# Nanobody designs against a Desulfuromonadia STAS domain protein

Target, the STAS domain protein: MSGLTIERKHGGDSGERYVLGVGGDLTIPFAGEFRGALLEALDQAGSVEVDVSGVSAVDITGLQLLCSAHRAACTRQKGFFLTGRDNPVFAESVGLAGFERHVGCSRDVGKNCIWIGGDE

Starting nanobody, numbered sequentially along its chain: QVQLQESGGGLVQAGGSLRLSCAVSGSISRNHLMDWYRQAPGKQRELVASLTNYGGTNYADSVKGRFTITRDNAKNTVYLQMNSLKPEDTAVYYCHAIDYGGFRRRGPVEYWGQGTQVTVSS

Backbone model:
């Protein structure tokens, strides 16, 4: 049985950060549910953190939803951050999709694209 | 290594103004949050103002309209302009950062400054 799991938490002393714990299948069959969760989080807080440490499968649709959410956050001047990116399943999928090879995103003001590597 | 150095604290009369500075040294990624916190004696530390990497701001209700957080990227410095100060604003003010890093970096890293005392007298 595969599926997407989403855990919703608040971080920070004042609950300023909204944390989405994402597990399971971050793939096209669950895209609508994931998109809804991302939009809800962006509506509720000034900063959204998405923890992908529990993701067991991800496809290009899942990756594109993260990119779209990041762009929406940027437009709304909200923080949007990924954690758990060292998850080997997630990291391998990002690499295979070619996202790590992006040097700046043309839509990412200030070159804050979430897919830019470069730090250890 | 990122270091945060606050300055600008001091004694001021009620109704006065101060500007706190937080100089950021070292290599902080573009993917970060900058905050000001304060802690009065016997109280829990509280968020005062937050600045996102895209320029969004958020303020505690107690300081809205009186305090302004800004950034000077050329000086790598974040400011807290504090106007219409009240005795209730007396506290140690801390600069705080959460650096989420680039894509391959593990977990966020938090940095705290040493704090600067602000005392507002009647």
């Amino acid at each position: 049985m595969s599926g997407l799991t989403i855990e919703r938490k608040h971080g920070g002393d004042s609950g300023e950060r909204y944390v989405l714990g994402v597990g399971g299948d971050l793939t096209i069959p669950f895209a609508g549910e994931f998109r809804g969760a991302l939009l809800e989080a962006l509506d509720q807080a000034g900063s959204v953190e998405v923890d992908v440490s529990g993701v067991s499968a991800v496809d290009i649709t899942g990756l594109q939803l993260l990119c779209s959410a990041h762009r929406a956050a940027c437009t709304r001047q909200k923080g949007f951050f990924l954690t758990g990116r060292d998850n080997p399943v997630f990291a391998e999928s990002v690499g295979l999709a070619g996202f790590e090879r992006h040097v700046g995103c043309s839509r990412d003001v200030g070159k804050n694209c979430i897919w830019i590597g470069g730090d250890e | 290594q990122v270091q945060l150095q606050e300055s600008g604290g001091g004694l001021v009369q009620a109704g006065g103004s101060l500007r706190l500075s937080c100089a950021v040294s070292g290599s902080i990624s573009r993917n970060h949050l900058m905050d000001w916190y304060r802690q009065a004696p016997g109280k829990q530390r509280e968020l005062v103002a937050s600045l996102t990497n895209y320029g969004g701001t958020n303020y505690a209700d107690s300081v809205k309209g009186r305090f302004t957080i800004t950034r000077d990227n050329a000086k790598n410095t974040v400011y807290l302009q504090m106007n219409s100060l009240k005795p209730e604003d007396t506290a140690v003010y801390y600069c705080h950062a959460i650096d989420y890093g680039g894509f391959r970096r593990r977990g966020p890293v938090e940095y705290w400054g040493q704090g600067t005392q602000v005392t507002v007298s009647s």

All structures and binding effects described here were predicted by computation, not measured.

## Asn30, Val31, Leu55 and Arg102

This design put asparagine in place of Arg30, valine in place of Asn31, leucine in place of Gly55 and arginine in place of Gly102. On the target, Arg30 had hydrogen-bonded to the Lys111 backbone, Asn31 rested on Phe81, Gly55 grazed Gln77, and the Gly102 backbone bonded to Arg85.

The upshot was far worse predicted binding. No reliable pose emerged to show which mutation was responsible, and the starting nanobody remained the working design.

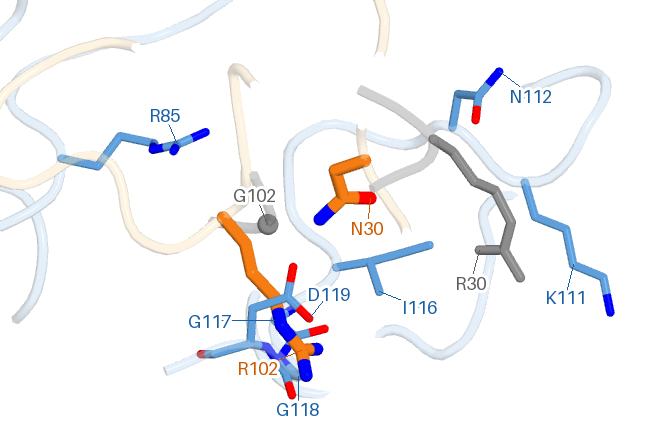
Arg102 and Asn30 laid onto the earlier pose near target Arg85 and Lys111, with old side chains gray, new ones orange and target residues blue. Here and below, any dashes link polar atoms that lie close in one sampled model; the text follows the consensus of the predictions, so the two can differ.

## Val54

CDR2 received valine in place of Tyr54, which had packed against target His70, Cys74 and Asn112 and hydrogen-bonded to His70 and the Asn112 backbone.

The variant was a keeper: predicted to bind better, it became the working design. Val54 lay against target Cys74, Gln77 and Lys78, while binder Asn53 reached Phe81 and Gly56 gained a backbone bond with Gln77. The smaller side chain probably let the loop settle closer, outweighing the lost bonds.

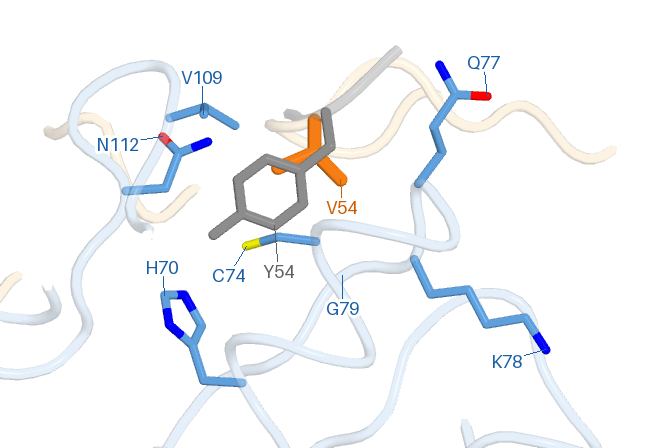
Valine in place of Tyr54, among target His70, Cys74, Gln77 and Lys78.

## Glu29 and Glu52

Glutamate went in place of both Ser29, which had brushed target Gly118, and Thr52, which had bonded to the target's Gln77 backbone and packed on Lys78 and Gly79.

The pair was likely a large setback and was discarded. Glu29 bonded to the Gly118 backbone, but Glu52 made only glancing contact, and binder Val54 left Gln77 and Lys78. A long, charged side chain may have fitted poorly at 52.

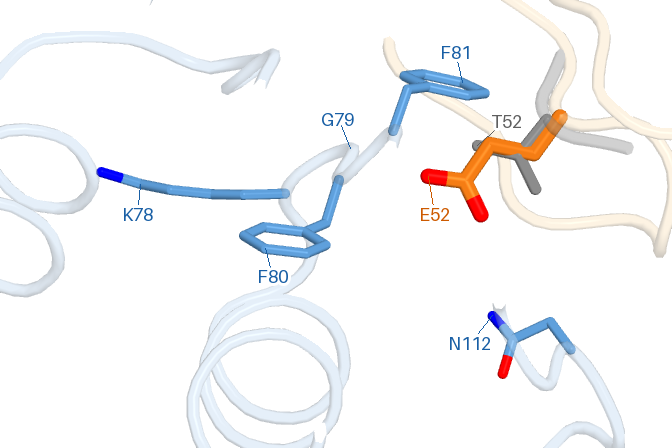
Glutamate in place of Thr52 near target Lys78, Gly79 and Phe81, with the old binder laid onto the new pose.

## Arg33

CDR1 took arginine in place of Leu33, which had sat against target Arg17, Ser47 and Phe81.

With this mutation, predicted recognition deteriorated sharply, and it was dropped. Arg33 hydrogen-bonded to Ser47 and kept Phe81 but left Arg17, and CDR2 lost its bonds to target Gln77. A positive charge probably suited the neighborhood of Arg17 less than a hydrocarbon did.

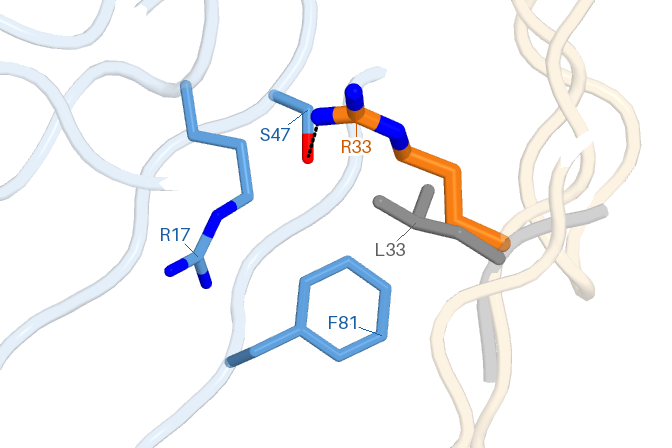
Arginine in place of Leu33, beside target Arg17, Ser47 and Phe81.

## Ser52, Tyr54, Ser102 and Gly104

The mutations were serine in place of Thr52 and Gly102, tyrosine in place of Val54, and glycine in place of Arg104. Thr52 and Val54 had covered the target's Gln77 region, Gly102 had bonded to Arg85, and Arg104 to Asp119.

Together they made for a worse predicted binder and were not kept. Tyr54 regained its original contacts, but Ser52 lost target Gly79 and Gly104 lost Asp119. Undoing the helpful valine plausibly contributed.

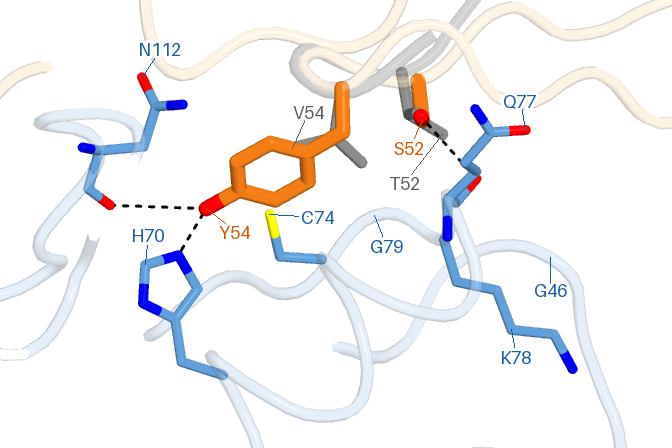
Tyr54 and Ser52, with target His70, Cys74, Gln77 and Asn112.

## Asn52 and Lys106

This design had asparagine in place of Thr52, which had bonded to the target's Gln77 backbone, and lysine in place of Arg106, which had rested on target Asp86.

The verdict was better predicted binding, and both mutations entered the working design. Asn52 bonded to the backbones of target Gly46 and Gln77, while Lys106 had no lasting contact. The amide's bridging of two target segments was a plausible cause, though it was never tested alone.

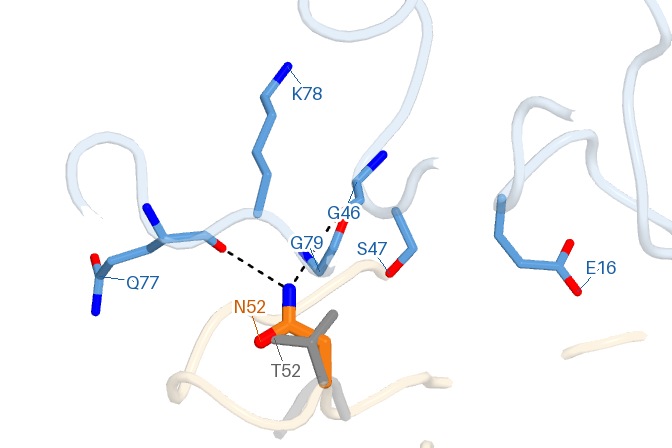
Asparagine in place of Thr52, near target Gly46, Gln77 and Gly79.

## Ile30, Gln56, Asp102 and Lys104

Isoleucine went in place of Arg30, glutamine in place of Gly56, aspartate in place of Gly102 and lysine in place of Arg104. Arg30 had skimmed the target around Lys111 and Gly56 at Gln77. The Gly102 backbone had bonded to target Arg85 and Asp119, and that of Arg104 to Asp119.

The variant was one to drop, with far worse predicted binding. Its pose was too uncertain to reveal why.

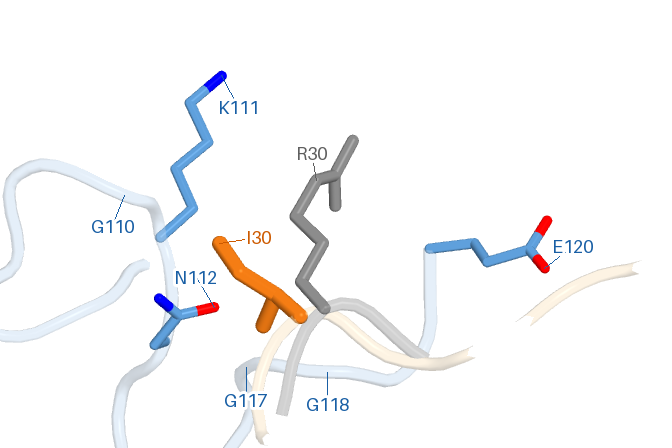
Isoleucine in place of Arg30, laid onto the earlier pose near target Gly110, Lys111 and Asn112.

## Asp56

CDR2 received aspartate in place of Gly56, which had only grazed target Gln77.

This was likely a major setback, so glycine stayed. Asp56 made little contact, and binder Asn52 lost target Gln77 and Gly79 while gaining a bond to Ser47. The loop may have depended on glycine's small size or backbone freedom.

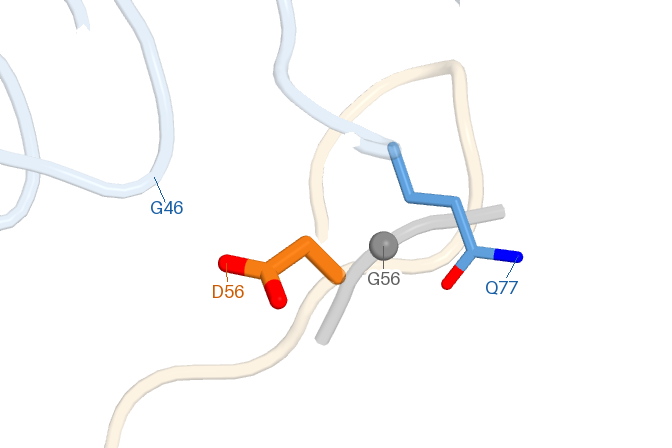
Aspartate in place of Gly56, near target Gly46 and Gln77.

## Ile53, Ser56, Val107 and Asp108

The design carried isoleucine in place of Asn53, serine in place of Gly56, valine in place of Gly107 and aspartate in place of Pro108. On the target, Asn53 had met Phe81 and Asn112, Pro108 had packed on Thr83, and the glycines had brushed Gln77 and Arg85, respectively.

Modelled recognition deteriorated greatly, and the set was rejected. No dependable pose formed, although the result fitted a preference for glycine at 56.

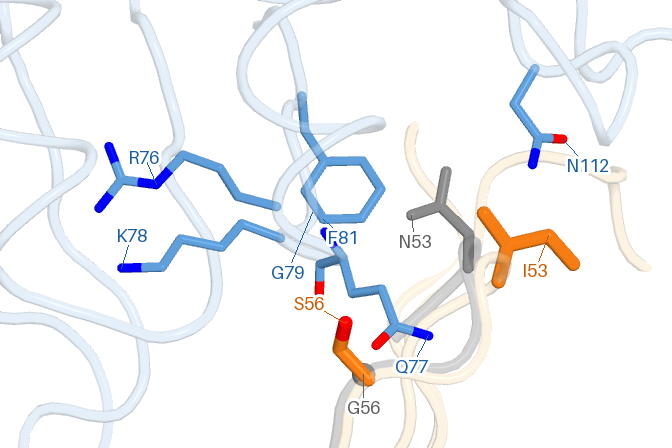
Ile53 and Ser56 laid onto the earlier pose near target Gln77, Phe81 and Asn112.

## His34, Ser53, Phe100 and Pro103

Histidine went in place of Met34, serine in place of Asn53, phenylalanine in place of Tyr100 and proline in place of Phe103. Met34 had no stable target contact. Asn53 had touched target Phe81, Tyr100 had hydrogen-bonded to Glu49 while covering Phe81 and Thr83, and Phe103 had contacted Glu100 and Asp119.

These made for a much worse predicted binder and were abandoned. Without a trustworthy pose, the lost tyrosine hydroxyl and proline's rigid backbone were only suspects.

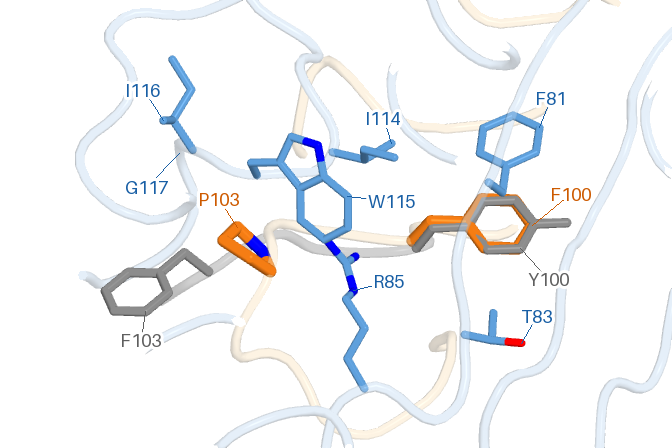
Pro103 and Phe100, with target Phe81, Thr83, Arg85 and Trp115.

## Ile30, Val98, Tyr102 and Ile103

This design put isoleucine in place of Arg30 and Phe103, valine in place of Ile98, and tyrosine in place of Gly102. Arg30 had skimmed target Lys111, Ile98 had packed on Arg17, Gly102 had bonded to Arg85 and Asp119, and Phe103 had met Glu100 and Asp119.

The upshot was worse predicted binding, so nothing carried forward. Tyr102 gained packing on target Ile116 and Gly117, but both backbone bonds to Asp119 disappeared and the shorter Val98 scarcely reached Arg17. Either loss could have mattered.

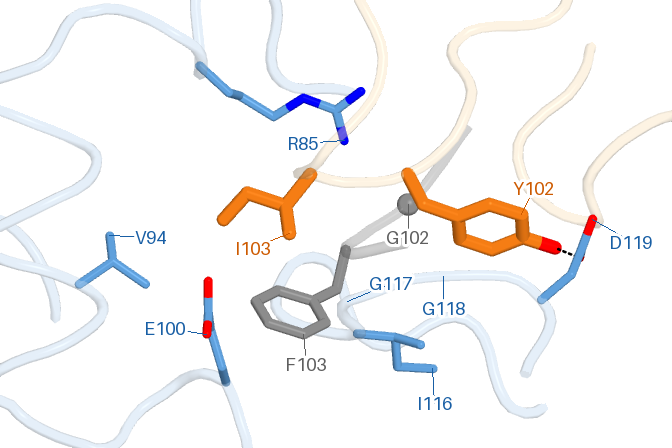
Ile103 and Tyr102, with target Arg85, Glu100, Ile116 and Asp119.

## Asp28, Asp53, Leu106 and Asp107

Aspartate went in place of Ile28, Asn53 and Gly107, and leucine in place of Lys106. Asn53 had contacted target Phe81 and Asn112, Gly107 had grazed Arg85, and the other two had no persistent partners.

The variant was dropped, being predicted to bind far worse. With no credible pose, contacts offered no explanation.

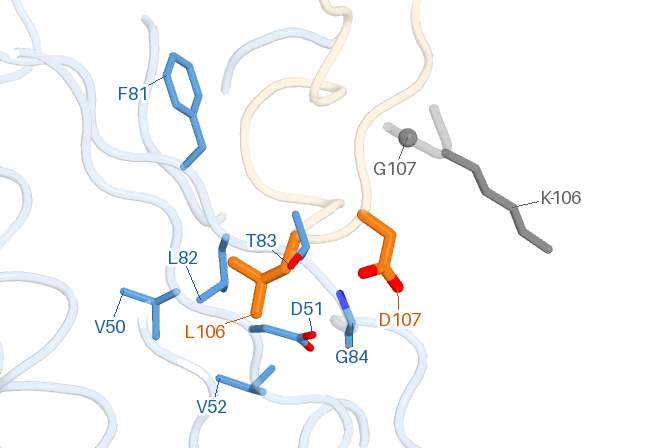
Leu106 and Asp107 laid onto the earlier pose near target Asp51, Thr83 and Gly84.

## Arg52 and Tyr103

The mutations were arginine in place of Asn52, which had bridged target Gly46 and Gln77, and tyrosine in place of Phe103, which had met target Glu100 and Asp119.

The pair was likely a large setback and was set aside. Tyr103 kept Glu100 but lost Asp119. Arg52 kept Gly46 but lost Gln77, and binder Val54 slipped off Gln77 and Lys78, again suggesting that a long side chain at 52 displaced CDR2.

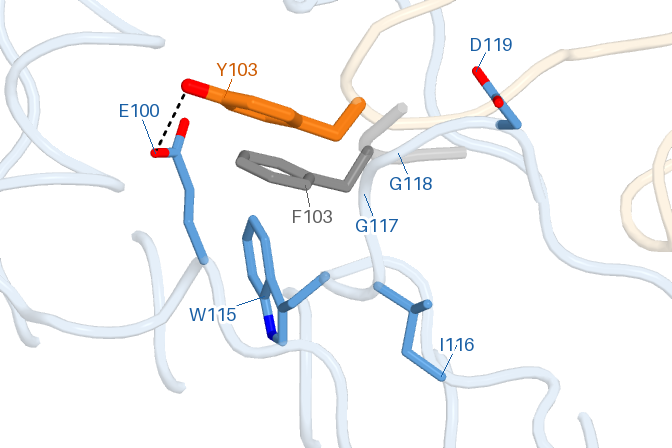
Tyrosine in place of Phe103, near target Glu100, Gly118 and Asp119.

## Asn32, Ile33, Thr58 and Gly103

This design had asparagine in place of His32, isoleucine in place of Leu33, threonine in place of Asn58 and glycine in place of Phe103. On the target, His32 had brushed Phe81, Leu33 had packed on Arg17 and Phe81, Asn58 had grazed Glu16, and Phe103 had met Glu100 and Asp119.

Predicted recognition improved, and all four joined the working design. Asn32 and Ile33 kept their predecessors' contacts, and Thr58 packed on Glu16. The pose shifted, with binder Gly103, Arg104 and Arg105 bonding backbone to backbone along target Gly84, Arg85 and Asp86. Removing the ring may have allowed this pairing, though no mutation was isolated.

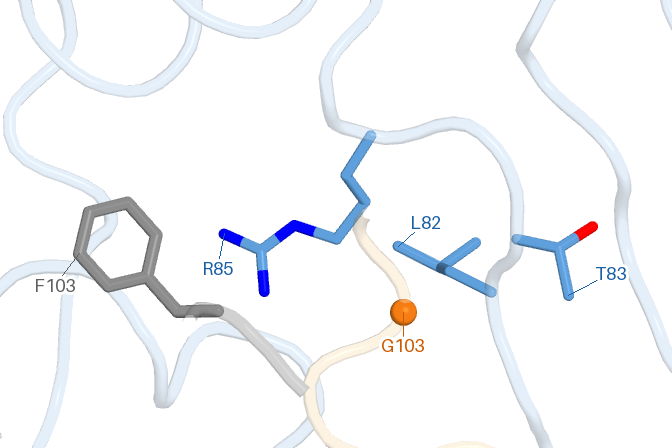
Glycine in place of Phe103 near target Leu82, Thr83 and Arg85, with the old binder laid onto the new pose.

## Arg50, Asn54, Ser58 and Gly100

Arginine went in place of Ser50, asparagine in place of Val54, serine in place of Thr58 and glycine in place of Tyr100. Ser50 had brushed target Glu16 and Thr58 had packed on it. Val54 had lain on target Gln77 and Lys78, and Tyr100 on Glu49, Phe81 and Thr83.

They made for a far worse predicted binder and were discarded. The pose moved, Gly100 hardly reached Phe81, and binder Ile33 and Ile98 left target Arg17. Losing the tyrosine probably contributed.

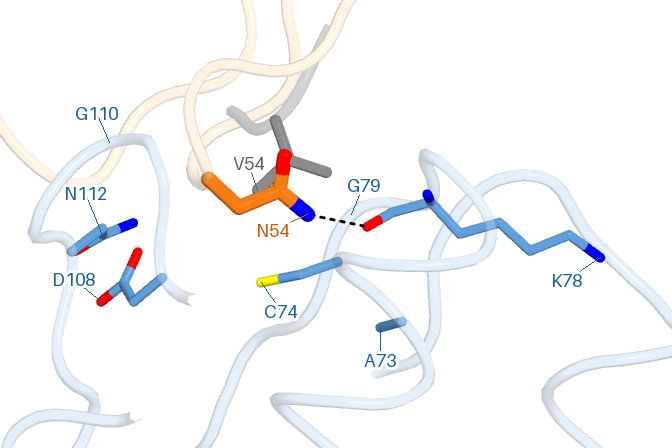
Asparagine in place of Val54, near target Cys74, Lys78 and Gly79.

## Phe32, Gln50, Leu98 and Asp108

The design carried phenylalanine in place of Asn32, glutamine in place of Ser50, leucine in place of Ile98 and aspartate in place of Pro108. Ile98 had packed on target Arg17. Asn32 had only grazed Phe81, Ser50 Glu16, and Pro108 Glu49 and Thr83.

The verdict was worse predicted binding, leaving the working design unchanged. The first three altered their contacts little, but Asp108 sat near target Glu49, which lost its bond to binder Tyr100. Repulsion between the two acids was a likely cause.

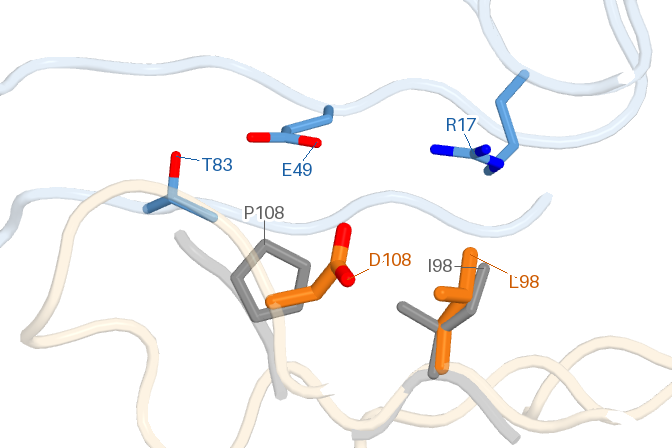
Asp108 and Leu98, with target Arg17, Glu49 and Thr83.

## What the target wanted

The best design combined Asn32, Ile33, Asn52, Val54, Thr58, Gly103 and Lys106. It had a confidently modelled interface and was predicted to bind far better than the start.

Final sequence: QVQLQESGGGLVQAGGSLRLSCAVSGSISRNNIMDWYRQAPGKQRELVASLNNVGGTTYADSVKGRFTITRDNAKNTVYLQMNSLKPEDTAVYYCHAIDYGGGRRKGPVEYWGQGTQVTVSS

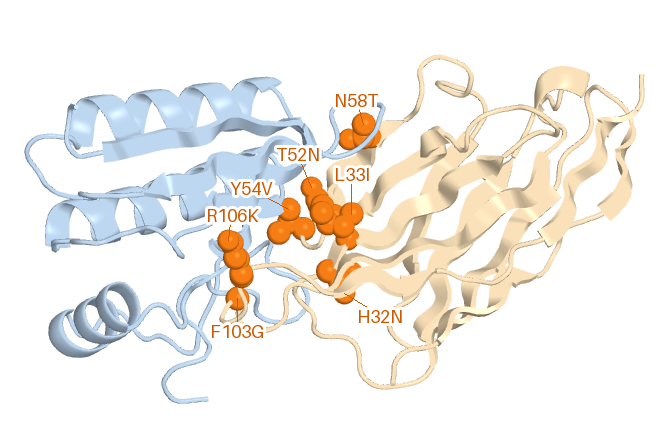
The final complex, with the target pale blue, the binder pale orange and side chains differing from the start as orange spheres.

The predictions favored a compact CDR2, with an amide at 52 bridging the target's Gly46 and Gln77 backbones, a small hydrophobic residue at 54, and glycine at 56. They favored aliphatic side chains at 33 and 98 against target Arg17, while binder Asn31, Ile33, Asn53 and Tyr100 surrounded target Phe81 and Tyr100 also hydrogen-bonded to Glu49. Further along, CDR3 bound through its backbone to target Thr83 through Asp86, with glycines at 102 and 103.

Arginine at 33 and aspartate at 56 were each disfavored on their own. On the weaker evidence of combined mutations, the predictions also argued against long charged residues at 52, an acid at 108, and replacing Asn53, Tyr100 or Gly102.